User: How does an antibody grip a surface where oily side chains sit among acidic ones, covering the former without stranding the charges away from water? My target is a bacterial putative addiction module antidote protein.

Target sequence: MPIMTNPFDPADYLTDEESRAEYLRLSFESGDAAEIAEGLGTVARALGMSRIATDAHLSRPALYRALARDGNPSLDTILRVIKALDLQLTVRPAQRQSEPAS

Starting antibody Fv: VH: QVQLVQSGAEVKKPGASVKVSCKASGYSLSDVFFNWMRQAPGQGLEWMGWIRLSNGKTKYADKFQGRVTFTLDTSISTAYMELSRLRSDDTAVYYCARFHLHYETLVYWGQGTLVTVSS VL: DVVMTQSPLSLPVTLGQPASISCRSSQSLVDSYGYTLLHWYLQKPGQSPQLLIYKASRRLSGVPDRFSGSGSGTDFTLKISRVEAEDVGVYYCMQTFTESLTFGQGTKLEIK

Predicted structure:
């Protein structure tokens, strides 16, 4: 009888700042609050939920609830988590595909 | 952007071996595993296994255990798949693809390599 | 290995009409974090497969919104609200829940 393997967890592979930042960039690019919360949760797990909760000045249960699947964290919570992850949130104009001039 | 370019088509006799290369170019921090698939003429996609970029660990589909070997040459960003003791039913297009951490699936695919096994 | 079963295997559709493809897995594809690791690919004639939908319902950037995915657990559906000529090809569901990836048999969509 073959042994069924456990699910792949991307948090186990987010081992450097650049990989974590790229992961979150894709989460934010989705434009969906639930997917953004999921992405923050995955990266927070990679670094340790207890550590991130401490650095964001949140209780562990509060952080867990905010970043759960289908969570809807406040903007303040998102900014605290981003700072705890040693990241910076910035804004740029959206890129649009150009149509041929003629 | 990430591109995967595979080696050219091959014609082999039964009993021989074939080695297909897959060279990656472009940027992607989220890719973890090279995966190999094949597709016999008129048939569906069949997964053959993967090789992990960071440590060379492999997983082979049971059907191919003992006949397939995956290797890496990280200095040239290239993965290899070698299939031995070829049979006529190994005739297929062979694809490489890279697993993407965020999407948790195969996103970037090579163009495919036709391997024909005939007597 | 997880068995992925698609239906129908052949799908002739009139341009502009909806299409629906089913995929069933032999076990749940929902991981411990609630992600459903079921994905949909289109292989256009003469091309490599391309990702359309990841994690059951999430469209890859650039995929038209006429494509939608749904389902959870073991039963999944890909829908095309209005089929266009460029949608011709073979559609595959594929799971990444286990270390051994598996594809459905494929559904060939043709314009009739």
């Amino acid at each position: 009888m073959p042994i069924m393997t456990n699910p792949f967890d991307p948090a186990d592979y987010l081992t450097d700042e650049e990989s974590r930042a790229e992961y979150l960039r894709l989460s934010f690019e989705s434009g969906d609050a639930a997917e953004i919360a999921e992405g923050l949760g995955t990266v927070a797990r990679a670094l340790g939920m207890s550590r991130i909760a401490t650095d964001a000045h949140l209780s562990r249960p509060a952080l867990y609830r905010a970043l759960a699947r289908d969570g809807n964290p406040s903007l303040d919570t998102i900014l605290r988590v981003i700072k705890a992850l040693d990241l910076q949130l910035t804004v740029r104009p959206a890129q649009r595909q150009s149509e041929p001039a003629s | 952007q990430v591109q995967l370019v595979q080696s050219g088509a091959e014609v082999k006799k039964p009993g021989a071996s074939v080695k297909v290369s897959c060279k990656a170019s472009g940027y992607s921090l989220s890719d973890v595993f090279f995966n190999w698939m094949r597709q016999a003429p008129g048939q569906g996609l069949e997964w053959m296994g993967w090789i992990r970029l960071s440590n060379g660990k492999t997983k082979y589909a049971d059907k191919f255990q003992g006949r397939v070997t995956f290797t890496l040459d990280t200095s040239i960003s290239t993965a290899y798949m070698e299939l031995s003791r070829l049979r006529s039913d190994d005739t297929a297009v062979y694809y490489c693809a890279r697993f993407h951490l965020h999407y948790e699936t195969l996103v970037y695919w090579g163009q495919g390599t036709l391997v024909t096994v005939s007597s | 290995d997880v068995v992925m079963t698609q239906s129908p295997l052949s799908l002739p559709v009139t341009l502009g009409q909806p299409a629906s493809i089913s995929c069933r897995s032999s076990q749940s594809l929902v991981d411990s974090y609630g992600y459903t690791l079921l994905h949909w690919y289109l292989q256009k004639p003469g091309q490599s497969p391309q990702l359309l939908i990841y994690k059951a319902s999430r469209r890859l950037s650039g995929v038209p919104d006429r494509f939608s995915g749904s389902g959870s657990g073991t039963d999944f559906t890909l829908k095309i609200s209005r089929v266009e000529a460029e949608d011709v090809g073979v559609y595959y569901c594929m799971q990444t829940f286990t270390e051994s990836l598996t594809f459905g048999q494929g559904t060939k969509l043709e314009i009739k």

Model: It has to suit both kinds of chemistry, spread here over an N-terminal loop and neighbouring helices. Every structure and binding effect that follows comes from a computer model's assessment of the interface, not from measurement. Numbering runs sequentially along each chain rather than by an antibody scheme. Each step is compared with the working design, the best variant so far.

User: What does light Tyr33Val do?

Model: It is predicted to be harmless. The tyrosine hydrogen-bonds to target Asp9 and lies against Asp9 and Arg45, while valine only grazes target Arg45 and Arg69. The contacts do not explain why that loss costs so little. Swaps that merely tie are not kept.

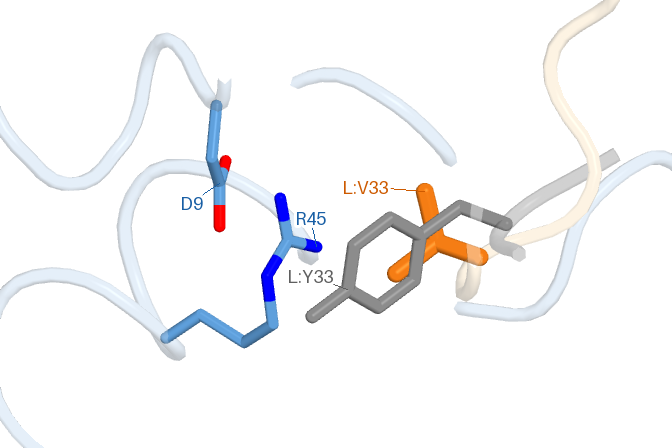
Light Tyr33Val beside target Asp9 and Arg45, with the old side chain gray, the new one orange and target residues blue. In every panel, a dashed line is a polar contact in that particular model; the description keeps to bonds found in a majority of the models.

User: What about heavy Tyr27Leu and Tyr103Phe with light Gly34Ser and Phe97His?

Model: The set is predicted to bind about as well. The heavy swaps remove marginal contacts with target Glu18 and Leu26. Light position 34 loses its backbone hydrogen bond to target Arg69, and light His97 only skims target Asn6, Pro7 and Phe8, where phenylalanine rests on Pro7. The binding pose also shifts, making individual effects hard to read.

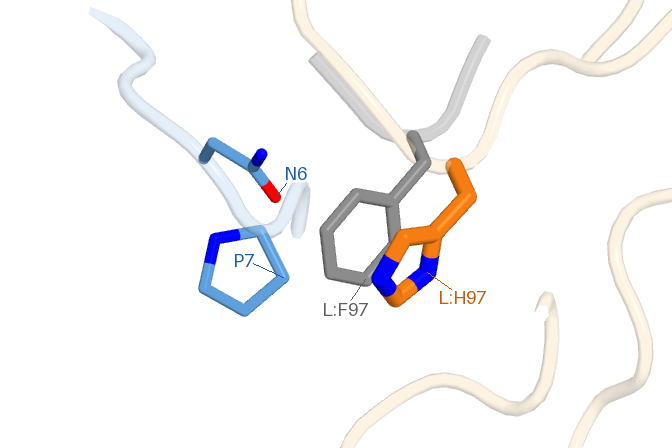
Light Phe97His beside target Asn6 and Pro7.

User: And heavy Leu29Tyr?

Model: Predicted binding is essentially unchanged. Leucine sits against target Glu18 and Ser19. Tyrosine keeps both and reaches target Glu22, which gains hydrogen bonds from its backbone and from heavy Ser28. Such bonds may only replace those the glutamate makes with water.

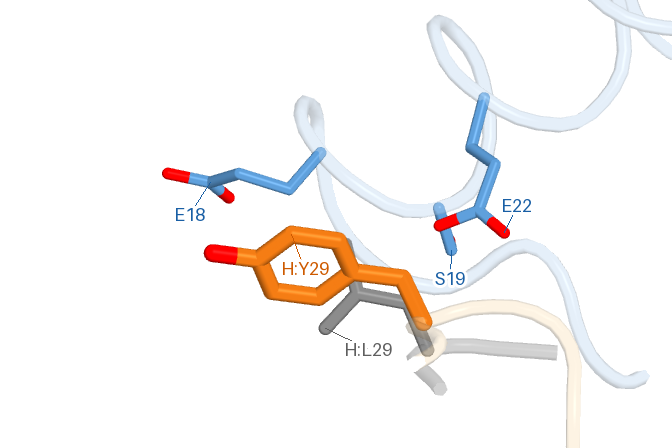
Heavy Leu29Tyr with target Glu18, Ser19 and Glu22.

User: How does heavy Leu29Asn compare?

Model: It too is predicted to be harmless. Asparagine covers the same target Glu18 and Ser19. Elsewhere, target Glu38 gains a salt bridge with light Lys55 but also a like-charged neighbour, heavy Glu104. Heavy position 29 seems to accept aliphatic, aromatic and polar side chains alike.

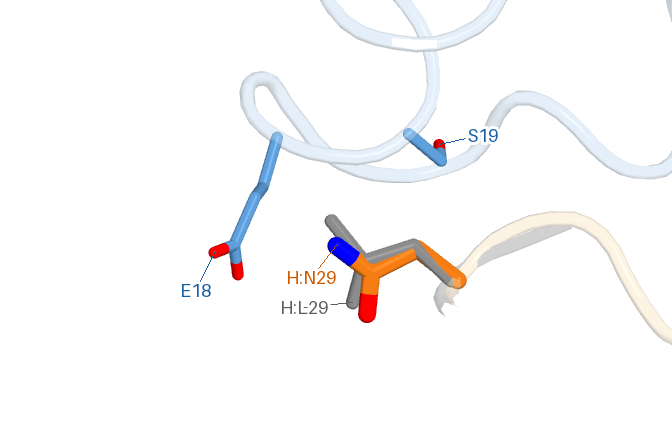
Heavy Leu29Asn with target Glu18 and Ser19.

User: What happens with heavy Ser30Leu?

Model: This variant is predicted to bind far better, and it becomes the working design. Serine hardly reaches target Glu22, whereas leucine settles against Ser19, Glu22 and Tyr23 along a target helix. The likely reason is that a larger, nonpolar side chain buries helix surface that serine leaves open. Even glutamate offers a hydrocarbon stem to lean on.

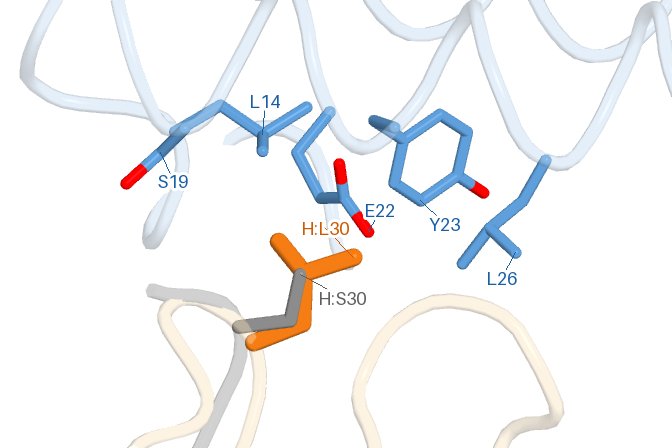
Heavy Ser30Leu among target Leu14, Ser19, Glu22, Tyr23 and Leu26.

User: Suppose heavy Val32Ile, Arg52Leu and Leu101Asn come with light Gly34Asn?

Model: Together they are predicted to be harmless, and none is kept. Heavy positions 32 and 52 stay against target Tyr13. Heavy Leu101 touches target Phe8, Pro10, Tyr13 and Leu14, while asparagine retains only Pro10 and hydrogen-bonds to its backbone. Light position 34 trades its backbone hydrogen bond to target Arg69 for packing, and heavy Phe33 loses target Tyr13. Gains and losses may cancel.

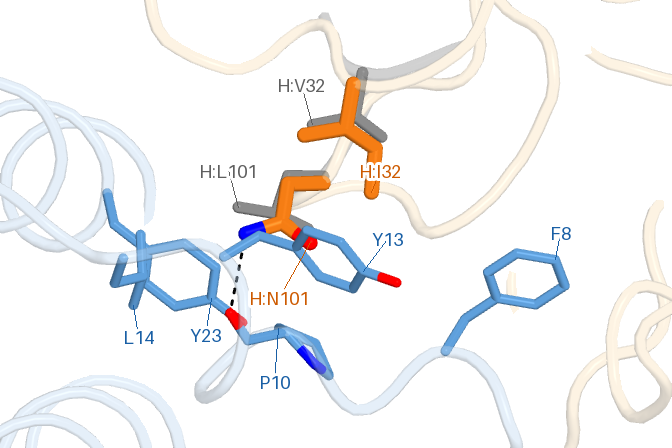
Heavy Leu101Asn and Val32Ile among target Phe8, Pro10, Tyr13, Leu14 and Tyr23.

User: What about heavy Leu101Ile alone?

Model: It is predicted to bind much the same, so leucine stays. Isoleucine keeps target Phe8, Pro10's neighbour Tyr13, and Leu14, but lets go of Pro10 itself. The isomers probably bury similar amounts of this oily patch.

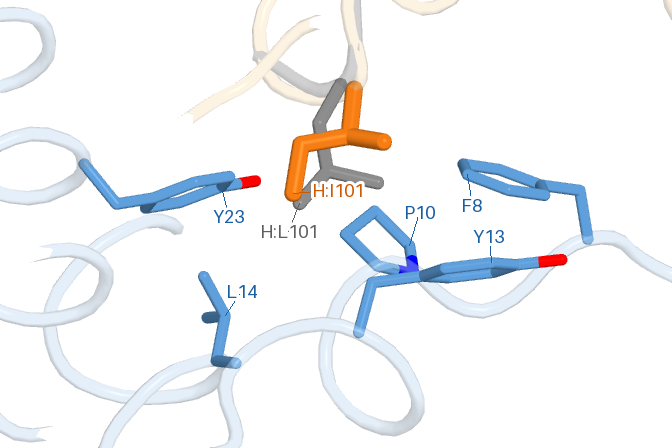
Heavy Leu101Ile with target Phe8, Pro10, Tyr13, Leu14 and Tyr23.

User: And light Tyr35Ile?

Model: That swap is predicted to be helpful, and it joins heavy Leu30 in the working design. Both side chains lie against target Glu38, but the tyrosine's hydrogen bond to target Thr42 disappears, as does the bond from the light Gly34 backbone to target Arg69. Meanwhile light Lys55 gains a salt bridge with Glu38. Removing the bulky ring may let the neighbours fit better around that glutamate.

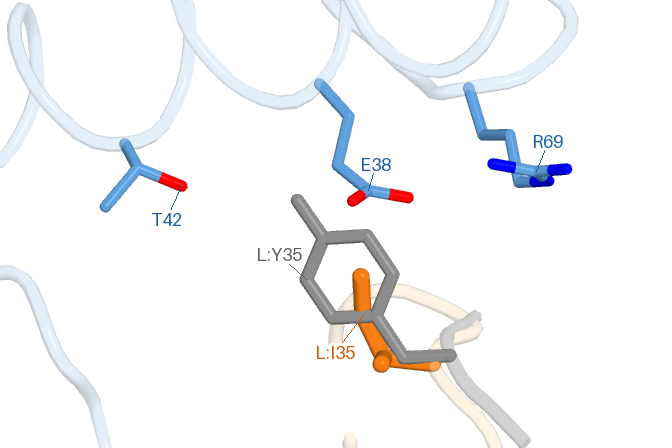
Light Tyr35Ile near target Glu38, Thr42 and Arg69.

User: How does heavy Leu101Ile fare on this background?

Model: Again it is predicted to be harmless and is set aside. Isoleucine now holds target Pro10, Tyr13 and Leu14 but loses Phe8, as does heavy Glu104. Exactly which part of the patch it covers seems to matter little.

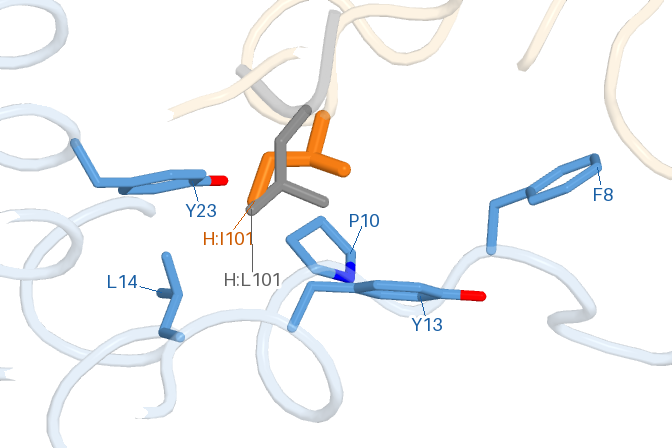
Heavy Leu101Ile amid target Phe8, Pro10, Tyr13, Leu14 and Tyr23.

User: What of a step combining heavy Asn55Asp, Leu101Ile and His102Tyr with light Phe97Ile?

Model: The combination is predicted to bind better, and all four swaps enter the working design. Heavy His102 lies against target Tyr23 and Leu26 and hydrogen-bonds to Ser27. Tyrosine rests on all of these and hydrogen-bonds to target Glu35 instead. Heavy Ile101 covers target Phe8, Pro10 and Tyr13 but drops Leu14. Heavy position 55 has no lasting contact either way, and light position 97 goes from grazing target Asn6 to grazing Met4 and Pro7.

Elsewhere, heavy Trp50 meets target Phe8, heavy Arg52 hydrogen-bonds to target Tyr13, and light Asp31 to target Asn6. Heavy Glu104 leaves Phe8, and the light Lys55 salt bridge is lost. Heavy Tyr102 is a plausible contributor, with a ring for the oily surface and a hydroxyl for the acid, but no variant isolates it.

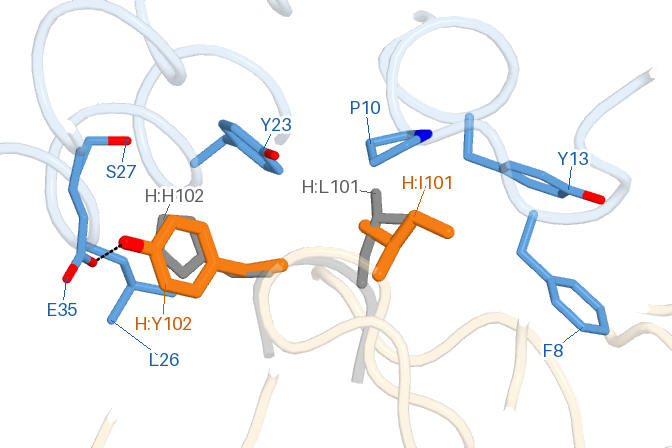
Heavy His102Tyr and Leu101Ile with target Phe8, Pro10, Tyr13, Tyr23, Leu26, Ser27 and Glu35.

User: What does light Tyr54Gly do?

Model: Predicted binding holds level, so tyrosine stays. This framework residue only brushes target Glu35, and glycine makes no stable contact. Heavy Tyr102 closes against Glu35, perhaps offsetting what little is lost.

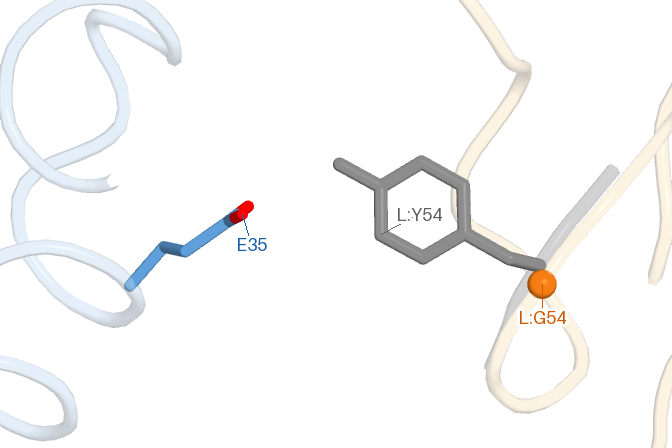
Light Tyr54Gly beside target Glu35.

User: And heavy Phe99His?

Model: It is predicted to be harmless and is not kept. Either ring rests on target Phe8, and heavy Ile101 regains target Leu14. A flat ring may be enough here, even a more polar one.

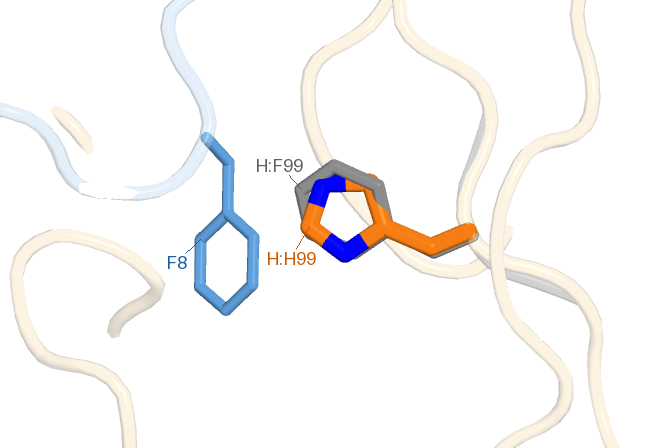
Heavy Phe99His beside target Phe8.

User: How about light Lys55Gln?

Model: The variant is predicted to bind equally well, leaving lysine in place. Both residues make only glancing contact with target Glu38, so there is no salt bridge left to lose. Target Glu35 gains packing from heavy Tyr102 and a hydrogen bond from light Tyr54, without evident benefit.

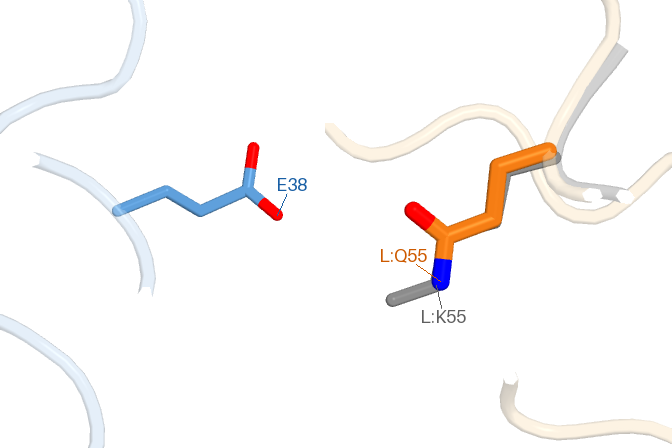
Light Lys55Gln beside target Glu38.

User: What about Leu101Ile in the light chain?

Model: This swap is predicted to be neutral and is dropped. Leucine touches target Phe8, while isoleucine has no consistent contact. Several heavy residues also surround Phe8, which may make this one dispensable.

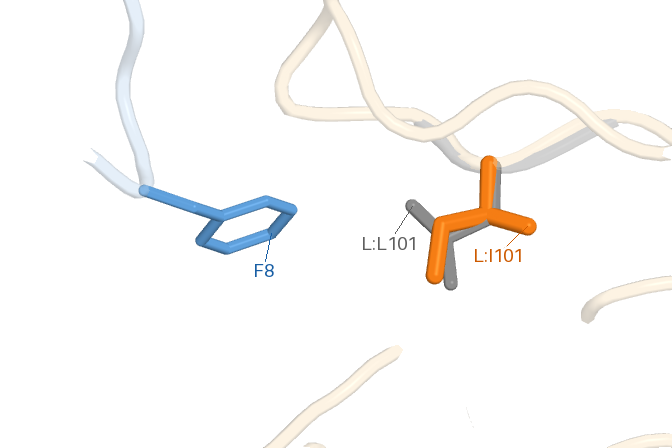
Light Leu101Ile beside target Phe8.

User: And heavy Phe33Tyr?

Model: It is predicted to bind neither better nor worse, so phenylalanine remains. Both rings lie against target Phe8 and Tyr13. Tyrosine adds a hydrogen bond to Tyr13, but heavy Arg52 loses its own bond and packing there, so one partner appears to replace another.

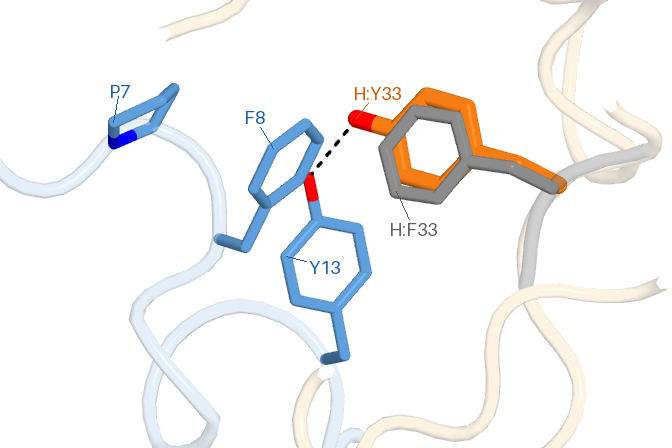
Heavy Phe33Tyr with target Pro7, Phe8 and Tyr13.

User: What does heavy Ile101Met do?

Model: It is predicted to be harmless, and isoleucine stays. Methionine covers the same target Phe8, Pro10 and Tyr13, suggesting that a flexible nonpolar chain serves as well as a branched one.

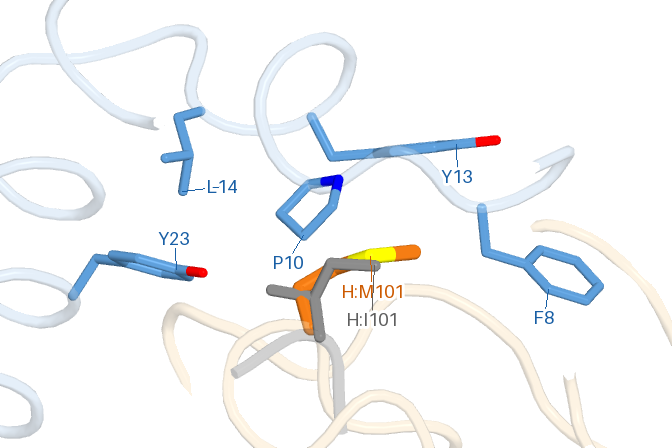
Heavy Ile101Met among target Phe8, Pro10, Tyr13, Leu14 and Tyr23.

User: Which design ranks highest overall?

Model: The one carrying heavy Ser30Leu, Asn55Asp, Leu101Ile and His102Tyr with light Tyr35Ile and Phe97Ile. It is predicted to bind far better than the start, and its interface is modelled with confidence.

Its sequence: VH: QVQLVQSGAEVKKPGASVKVSCKASGYSLLDVFFNWMRQAPGQGLEWMGWIRLSDGKTKYADKFQGRVTFTLDTSISTAYMELSRLRSDDTAVYYCARFHIYYETLVYWGQGTLVTVSS VL: DVVMTQSPLSLPVTLGQPASISCRSSQSLVDSYGITLLHWYLQKPGQSPQLLIYKASRRLSGVPDRFSGSGSGTDFTLKISRVEAEDVGVYYCMQTITESLTFGQGTKLEIK

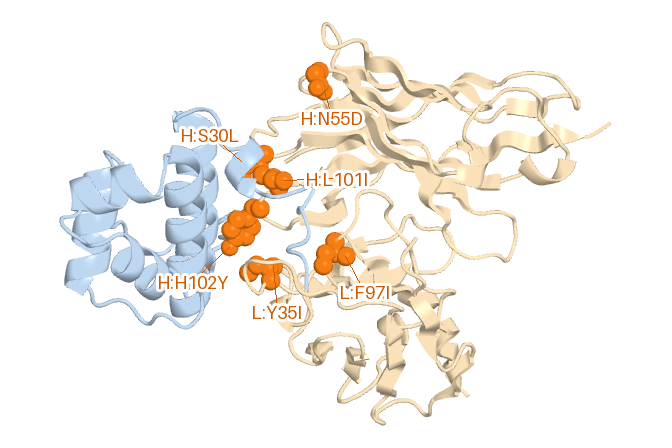
The whole final complex, with the target pale blue, the binder pale orange and side chains that differ from the start as orange spheres.

User: So what does this target want from a binder?

Model: The predictions most clearly favor nonpolar bulk at heavy position 30, where leucine meets target Ser19, Glu22 and Tyr23, and isoleucine over tyrosine at light position 35, beside target Glu38. They also favor the group of swaps that includes heavy Tyr102, which spans target Tyr23, Leu26, Ser27 and Glu35.

The modelled core surrounds target Phe8, Pro10 and Tyr13, using rings at heavy positions 33, 50 and 99 and aliphatic chains at heavy 32 and 101. Leucine, isoleucine and methionine all serve at heavy 101, and even asparagine passes within a group. Around that core, heavy Arg52 hydrogen-bonds to target Tyr13, and light Arg58, never varied, pairs with target Glu35 and Glu38.

No step is predicted to be harmful, so the case for avoiding anything is limited. The predictions disfavor returning to serine at heavy 30 or tyrosine at light 35, and they give no reward for simply adding hydrogen bonds around heavy 29 or exchanging them at heavy 33.